# Designing an antibody Fv against a bacterial HEPN domain protein

A lysine stands out on the helical surface that this antibody Fv faces, offering a charged tip, a long nonpolar stem and a backbone available for hydrogen bonds. It belongs to the target, a bacterial HEPN domain-containing protein.

Target sequence: MYQDKLKLFENVENLAGKSWEHAVAIDVLNNTNIKDCSIHCFHYQQMLELFFKHLLETRSEFGSYGKTHKLQKLLEEVIANTPFKTNKSKYLMALQVITVCAEEYRYNFLIDCAGYKQSVEICDVLLDELLEFEGIGQNTLGTP

Starting Fv: VH: QVQLQESGPGLVKPSQTLSLTCSFSGFSLTTPFLLVGWIRQPSGKGLEWLAYILWNDDKAYNPSLKSRLTISKDTSKNQVSLKITSVTAADTAVYFCARIEQNAIAYWGQGTLVTVSS VL: DIQMTQSTSSLSASVGDRVTITCRASQRVVIFLAWYQQKPGKAVKLLIYYTKNLQSGVPSRFSGSGSGTDYTLTISSLQQEDFATYFCQQDYNEAYTFGQGTKLEIK

Folding the sequences together gives this model.
Amino acid sequence: MYQDKLKLFENVENLAGKSWEHAVAIDVLNNTNIKDCSIHCFHYQQMLELFFKHLLETRSEFGSYGKTHKLQKLLEEVIANTPFKTNKSKYLMALQVITVCAEEYRYNFLIDCAGYKQSVEICDVLLDELLEFEGIGQNTLGTP
Amino acid sequence: QVQLQESGPGLVKPSQTLSLTCSFSGFSLTTPFLLVGWIRQPSGKGLEWLAYILWNDDKAYNPSLKSRLTISKDTSKNQVSLKITSVTAADTAVYFCARIEQNAIAYWGQGTLVTVSS
Amino acid sequence: DIQMTQSTSSLSASVGDRVTITCRASQRVVIFLAWYQQKPGKAVKLLIYYTKNLQSGVPSRFSGSGSGTDYTLTISSLQQEDFATYFCQQDYNEAYTFGQGTKLEIK
Repeated sequence: MYQDKLKLFENVENLAGKSWEHAVAIDVLNNTNIKDCSIHCFHYQQMLELFFKHLLETRSEFGSYGKTHKLQKLLEEVIANTPFKTNKSKYLMALQVITVCAEEYRYNFLIDCAGYKQSVEICDVLLDELLEFEGIGQNTLGTP
Repeated sequence: QVQLQESGPGLVKPSQTLSLTCSFSGFSLTTPFLLVGWIRQPSGKGLEWLAYILWNDDKAYNPSLKSRLTISKDTSKNQVSLKITSVTAADTAVYFCARIEQNAIAYWGQGTLVTVSS
Repeated sequence: DIQMTQSTSSLSASVGDRVTITCRASQRVVIFLAWYQQKPGKAVKLLIYYTKNLQSGVPSRFSGSGSGTDYTLTISSLQQEDFATYFCQQDYNEAYTFGQGTKLEIK
């Protein structure tokens, strides 16, 4: 469950706490019969966006972040401005898929949910890397 | 429709620079999030990844070979090139170009044999 | 570097057999594990990506599984055209690495 991965930020009054609130929303949505993935992609995008911005605020030299909602650009900012290291080529396309889904969720009723689910599987690995970098969520990294 | 074709010298003398070119059809090197790269296979041996290049010109190299490798692309010719400096007999292999999708090597060229010999 | 080990270099089987090929990573690669088929004189083919996903055009008798460091490719009912060399590959880190290959031969 996503809320358990971010449990150290439960009800914390910062961007990581807001990220945790979206993790809770995702877990609630995962327990419904809603077939359309559009609302799911909105909350997933927000969970990652807010966590990236949390890292930029707390781990970069100037404590600032760009105003973009594009997850692929935020990953590049995190890599460029913090000690976080990853092979970004694994994630950039999946992050764009999630970003586009979240930007259009209210107006696009024909979202490719299979492609979205695959992008979530990829980006879940990135989330675990980010949590390990933050020094949290070790049980999720050790469990399949 | 996606096709990759390697072109290389066949024979290279030790200490020289090996130059390889991959020509593509069925897609453009400007395609966002595209990765194209090179893999080699010495005779009767395993596969060794060499390098890849992204649509935005970011590059990655095999760390054990990085000092000898240069990857580049020419989007107007739809070509990607690899150079390997200071070759030895250990560089004798079949060289494949490849298109990487979904973090896997989805499309492989047929391969071109390069022999390093006096 | 993440080292990929296929401990069996060659494996004999008959048409119709269920065959399992194993691959071990020196550290976890999570979902970022692919399987390839190589035949002499033919292009290398991607079979499985992200541990378990079947590439388009690959027969459903092929399947992949695994987690942590241990991964398997399974052929549920071996066909004549399946005699080939099989490689695992990880792309979790920047240095893409392959297993040594397992040659599947007619018994």

All structures and binding outcomes here are computed predictions, with no assay behind them. Binder residues carry a VH or VL label and are numbered sequentially along each chain. Unlabelled residues, such as that lysine, K90, are the target's. Each mutant is built on and compared with the template, meaning the best design so far.

## Contacts around N87, K88 and K90

The first swap, VL E94A, shortens a CDR-L3 glutamate that rests against the target's loop residue N87. The modelled interaction gets weaker. No reliable binding pose emerges, but alanine may be too short to preserve the contact.

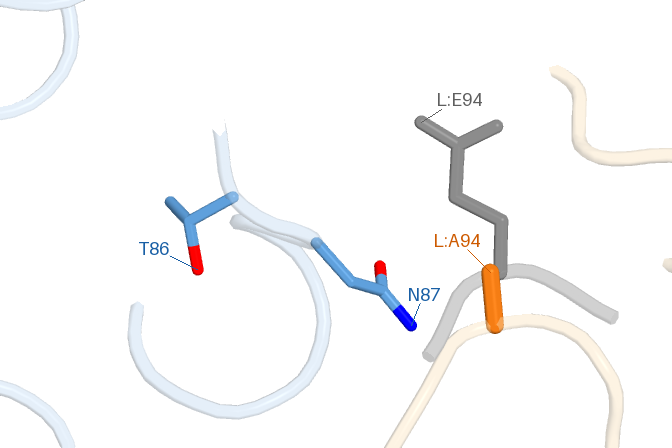
VL E94A near T86 and N87, with the old side chain gray, the new one orange and target residues blue. Here and below, any dashes link polar atoms that lie close in one sampled model; the description keeps to bonds found in a majority of the models.

VH D58Q neutralizes the salt-bridge partner of K88, while VL F32V removes a ring lying against K90, I122 and V125. Together they are expected to reduce affinity sharply. The Fv's placement becomes uncertain, and lost charge, lost packing or both could be responsible.

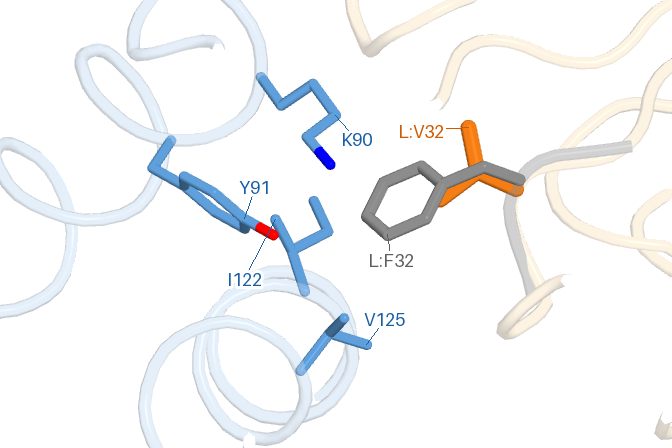
VL F32V laid onto the template's pose, with target K90, Y91, I122 and V125.

Another mutant pairs VH L54F, at a leucine that grazes S89 and L92, with VH Q102N, at a glutamine hydrogen-bonded to Q118. Its modelled interaction is far weaker, with no dependable pose. Added bulk and shortened reach are both plausible causes.

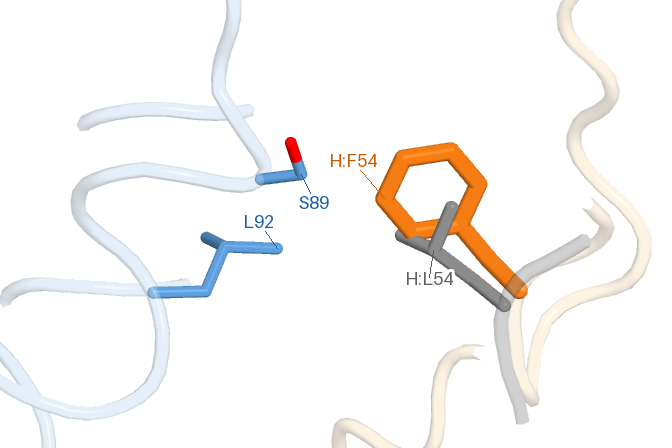
VH L54F beside target S89 and L92.

VH L54Y changes only that leucine near S89 and L92. A large drop in predicted affinity follows. Although the new contacts are uncertain, both aromatic replacements fit the idea that this CDR-H2 position has little room for a ring.

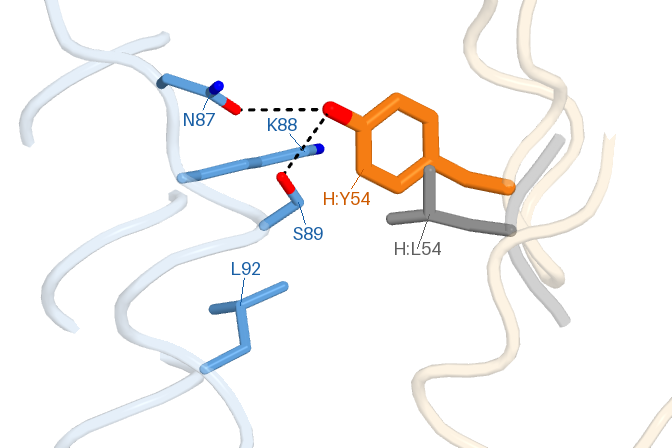
VH L54Y with target N87, K88, S89 and L92.

## The VL framework edge and CDR-L3

VL Y49N replaces a framework tyrosine that only brushes Q118. The swap is expected to reduce affinity, and it leaves the pose unresolved. So faint a contact explains little; the ring may instead support neighboring loops.

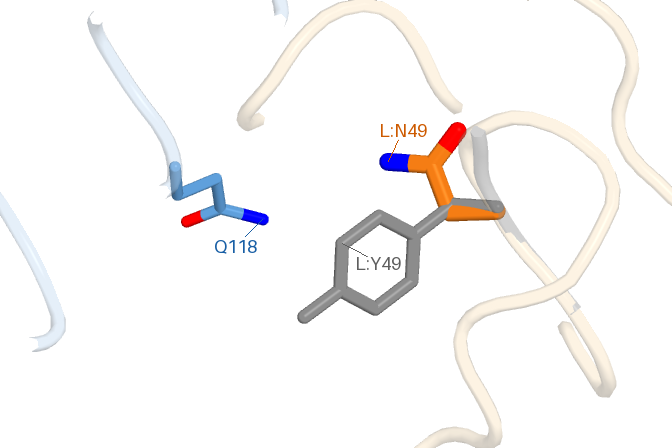
VL Y49N near target Q118.

VL Y92L alters a tyrosine that leans on V125 and hydrogen-bonds to K90 through its backbone, and VL E94H accompanies it at the N87 contact. The modelled interaction weakens greatly. Without a trustworthy pose, neither swap can be singled out, though the earlier alanine result suggests that losing the glutamate contributes.

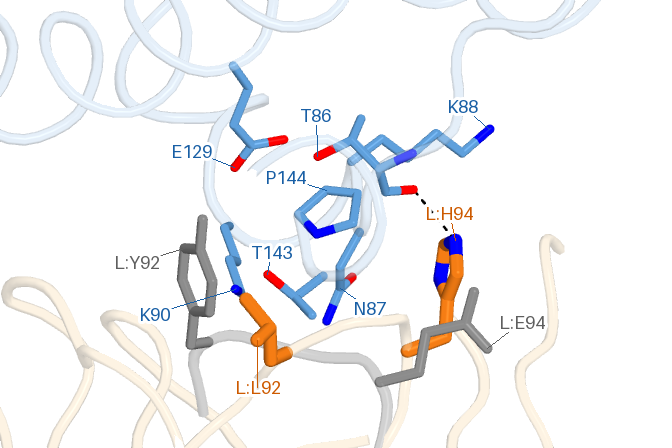
VL Y92L and VL E94H among target residues including N87, K88, K90 and E129.

VL N93S trims a residue whose backbone hydrogen-bonds to N87. The modelled interaction gets stronger, and this mutant becomes the template. Serine keeps the backbone bond, while VL E94 stops resting on N87. The contacts do not explain the gain, but a smaller side chain may let the loop settle more easily.

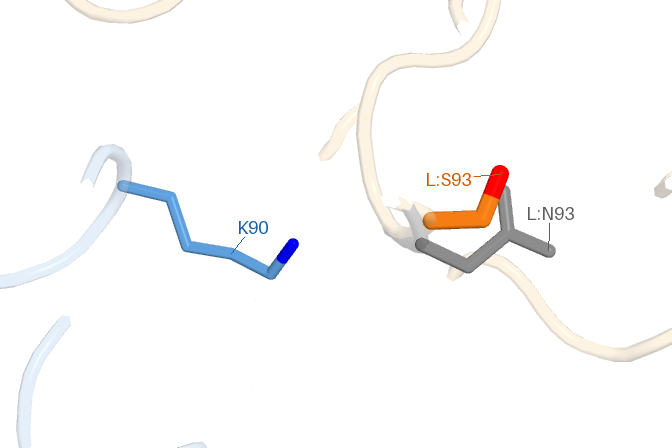
VL N93S shown with target K90.

## The VH loops and the CDR-L1 patch

VH N103W replaces a CDR-H3 asparagine that lies against K90 and hydrogen-bonds to its backbone. It is expected to enhance affinity and is carried forward. The tryptophan itself finds no consistent partner. However, VH Q102 gains a hydrogen bond to the M93 backbone, the VL D91 backbone bonds to N87, and VH D58 approaches the like-charged E76. The benefit therefore seems to come from a shift in the surrounding interface.

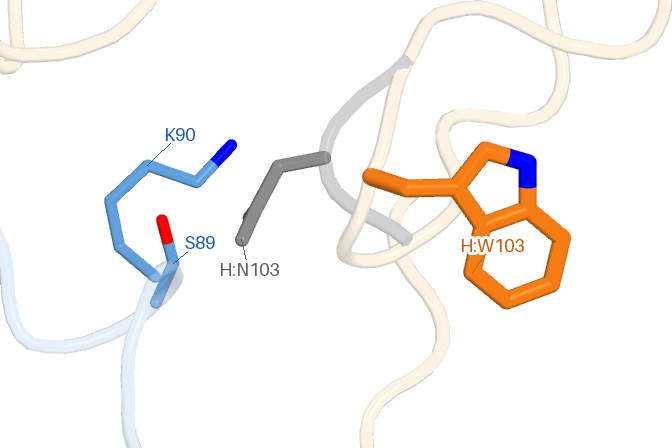
VH N103W near target S89 and K90.

VL F32L changes the ring that now contacts K90, Y91, I122 and V125. Predicted affinity falls steeply, and the Fv has no well-defined placement. Leucine is still hydrophobic, so the patch probably needs phenylalanine's broad, flat face, a reading that also fits the earlier valine mutant.

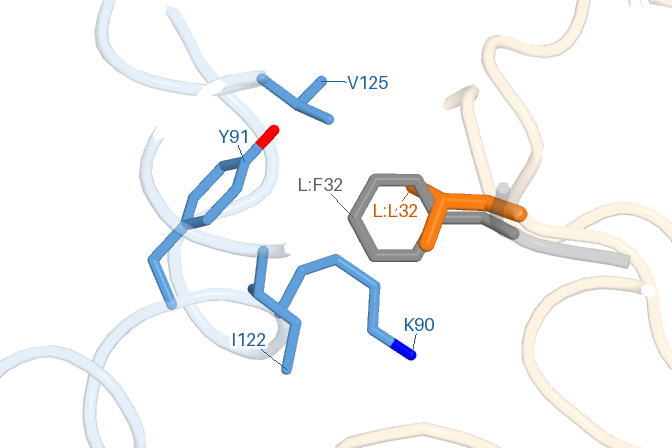
VL F32L laid onto the template's pose, with target K90, Y91, I122 and V125.

VH D58W removes the aspartate that pairs with K88 and sits close to E76. The modelled interaction becomes much weaker, with no settled pose. Any relief from charge repulsion is apparently outweighed by losing the salt bridge or accommodating a bulky indole.

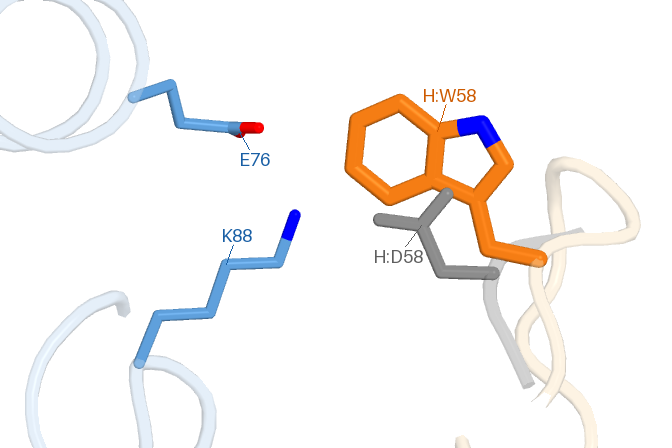
VH D58W laid onto the template's pose, with target E76 and K88.

VH Q102N next comes with VL I31L. In this template the glutamine contacts M93, bonds to the M93 backbone and uses its own backbone to bond to K90, while the isoleucine covers I122 and V125. The pair is expected to reduce affinity substantially. The resulting geometry is uncertain, and either shorter polar reach or altered hydrophobic shape could account for the loss.

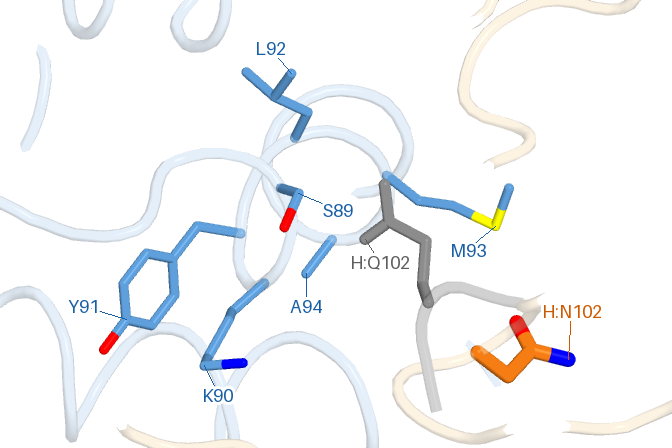
VH Q102N beside the target stretch from S89 to A94.

VH L35G removes a side chain that skims S89, and VL V30E puts a charge where valine meets V125. The modelled interaction strengthens, so both enter the template. Glycine makes no lasting contact, and glutamate still lies on V125, presumably through its methylene groups. VH W103 now reaches M93, and VH D58 is no longer close to E76. These shifts may help, but neither swap can take the credit alone.

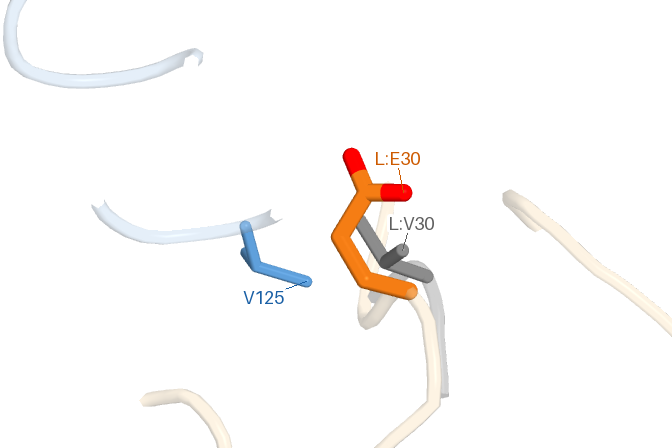
VL V30E against target V125.

## The CDR3 loops and the helix from Q118 to E132

VH W103N restores asparagine where tryptophan touches M93. Alongside it, VL D91S replaces an aspartate that engages K90 through a salt bridge, packing and a backbone hydrogen bond. This combination is expected to enhance affinity and becomes the template.

VH N103 again lies against K90 and bonds to its backbone, the VL S91 backbone bonds to N87, and VL N53 gains a hydrogen bond to Q118. VH Q102 loses its M93 packing and its bonds to the S89 and M93 backbones. Since tryptophan was favored earlier, either the serine drives this gain or the preference at VH 103 depends on its surroundings.

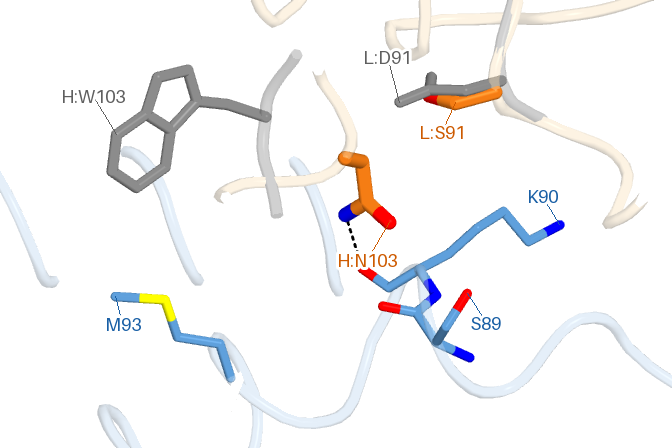
VL D91S and VH W103N with target S89, K90 and M93.

VL R28H changes an arginine salt-bridged to E132, and VL E94T shortens the glutamate that once more rests on N87. The result is a weaker modelled interaction. Histidine holds no stable contact, and threonine hardly reaches N87. VL Y92 and VL S93 also lose their backbone bonds to N87, and VL Y92 loses its bond to E129. The lost salt bridge, a loosened CDR-L3 or both may be the cause.

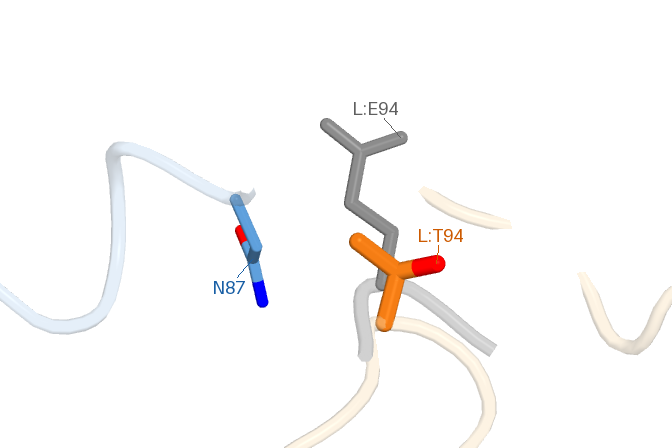
VL E94T next to target N87.

VH Q102N is now made alone, at a glutamine that only grazes M93. Predicted affinity is essentially unchanged, and the template stays. Asparagine grazes M93 too, suggesting that length matters little here, although it may have mattered when the glutamine made hydrogen bonds.

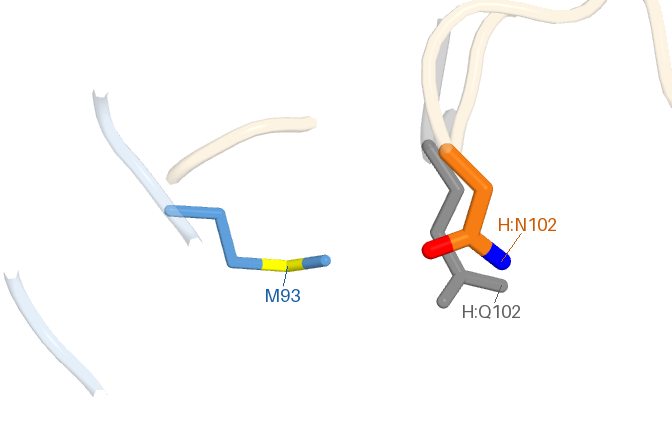
VH Q102N near target M93.

VL I31L, on its own, moves the branch point of a side chain seated against E121 and I122. The modelled interaction gets far weaker, and no reliable pose remains. Isoleucine's particular shape appears to matter, and this swap could have been enough to weaken the earlier double mutant.

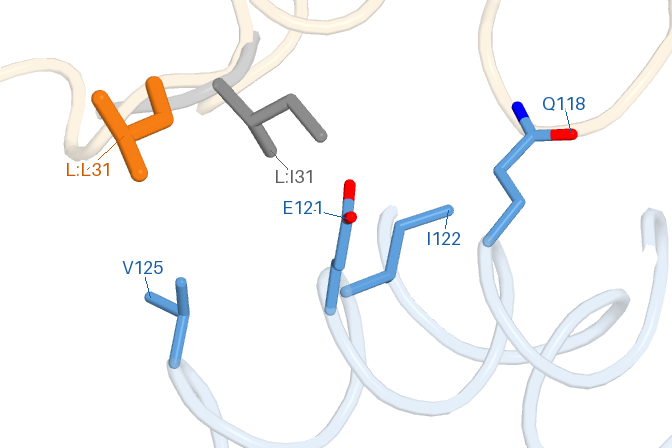
VL I31L with target Q118, E121, I122 and V125.

## The whole interface

The best design carries VH L35G with VL V30E, VL D91S and VL N93S. Its pose is confidently predicted, and its modelled interaction is far stronger than that of the starting Fv.

Final Fv: VH: QVQLQESGPGLVKPSQTLSLTCSFSGFSLTTPFLGVGWIRQPSGKGLEWLAYILWNDDKAYNPSLKSRLTISKDTSKNQVSLKITSVTAADTAVYFCARIEQNAIAYWGQGTLVTVSS VL: DIQMTQSTSSLSASVGDRVTITCRASQRVEIFLAWYQQKPGKAVKLLIYYTKNLQSGVPSRFSGSGSGTDYTLTISSLQQEDFATYFCQQSYSEAYTFGQGTKLEIK

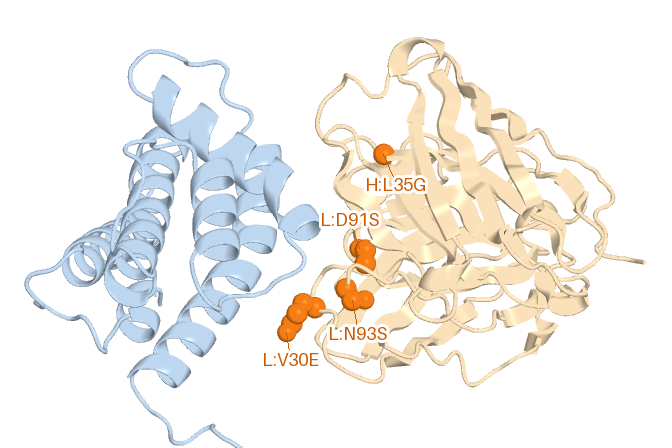
The final complex, with the target pale blue, the binder pale orange and side chains that differ from the start as orange spheres.

The predictions favor closely fitted hydrophobic side chains in CDR-L1: isoleucine at VL 31 against E121 and I122, and phenylalanine at VL 32 across K90, Y91, I122 and V125. They also favor aspartate at VH 58 facing K88, and a CDR-L3 whose backbone bonds to N87, with a small serine at VL 93 and glutamate at VL 94.

Support is less direct for VL R28 opposite E132, VL Y92 against K90 and E129, and the neutral polar pair VL S91 and VH N103, whose advantages appear only in paired swaps. VH F33 covers L92, M93 and Q96 but is untested. A salt bridge from VL 91 to K90 appears dispensable, and VH 102 accepts either amide in the final setting.

The models argue against leucine at VL 31 or VL 32, an aromatic ring at VH 54, tryptophan at VH 58, asparagine at VL 49 and a shortened side chain at VL 94.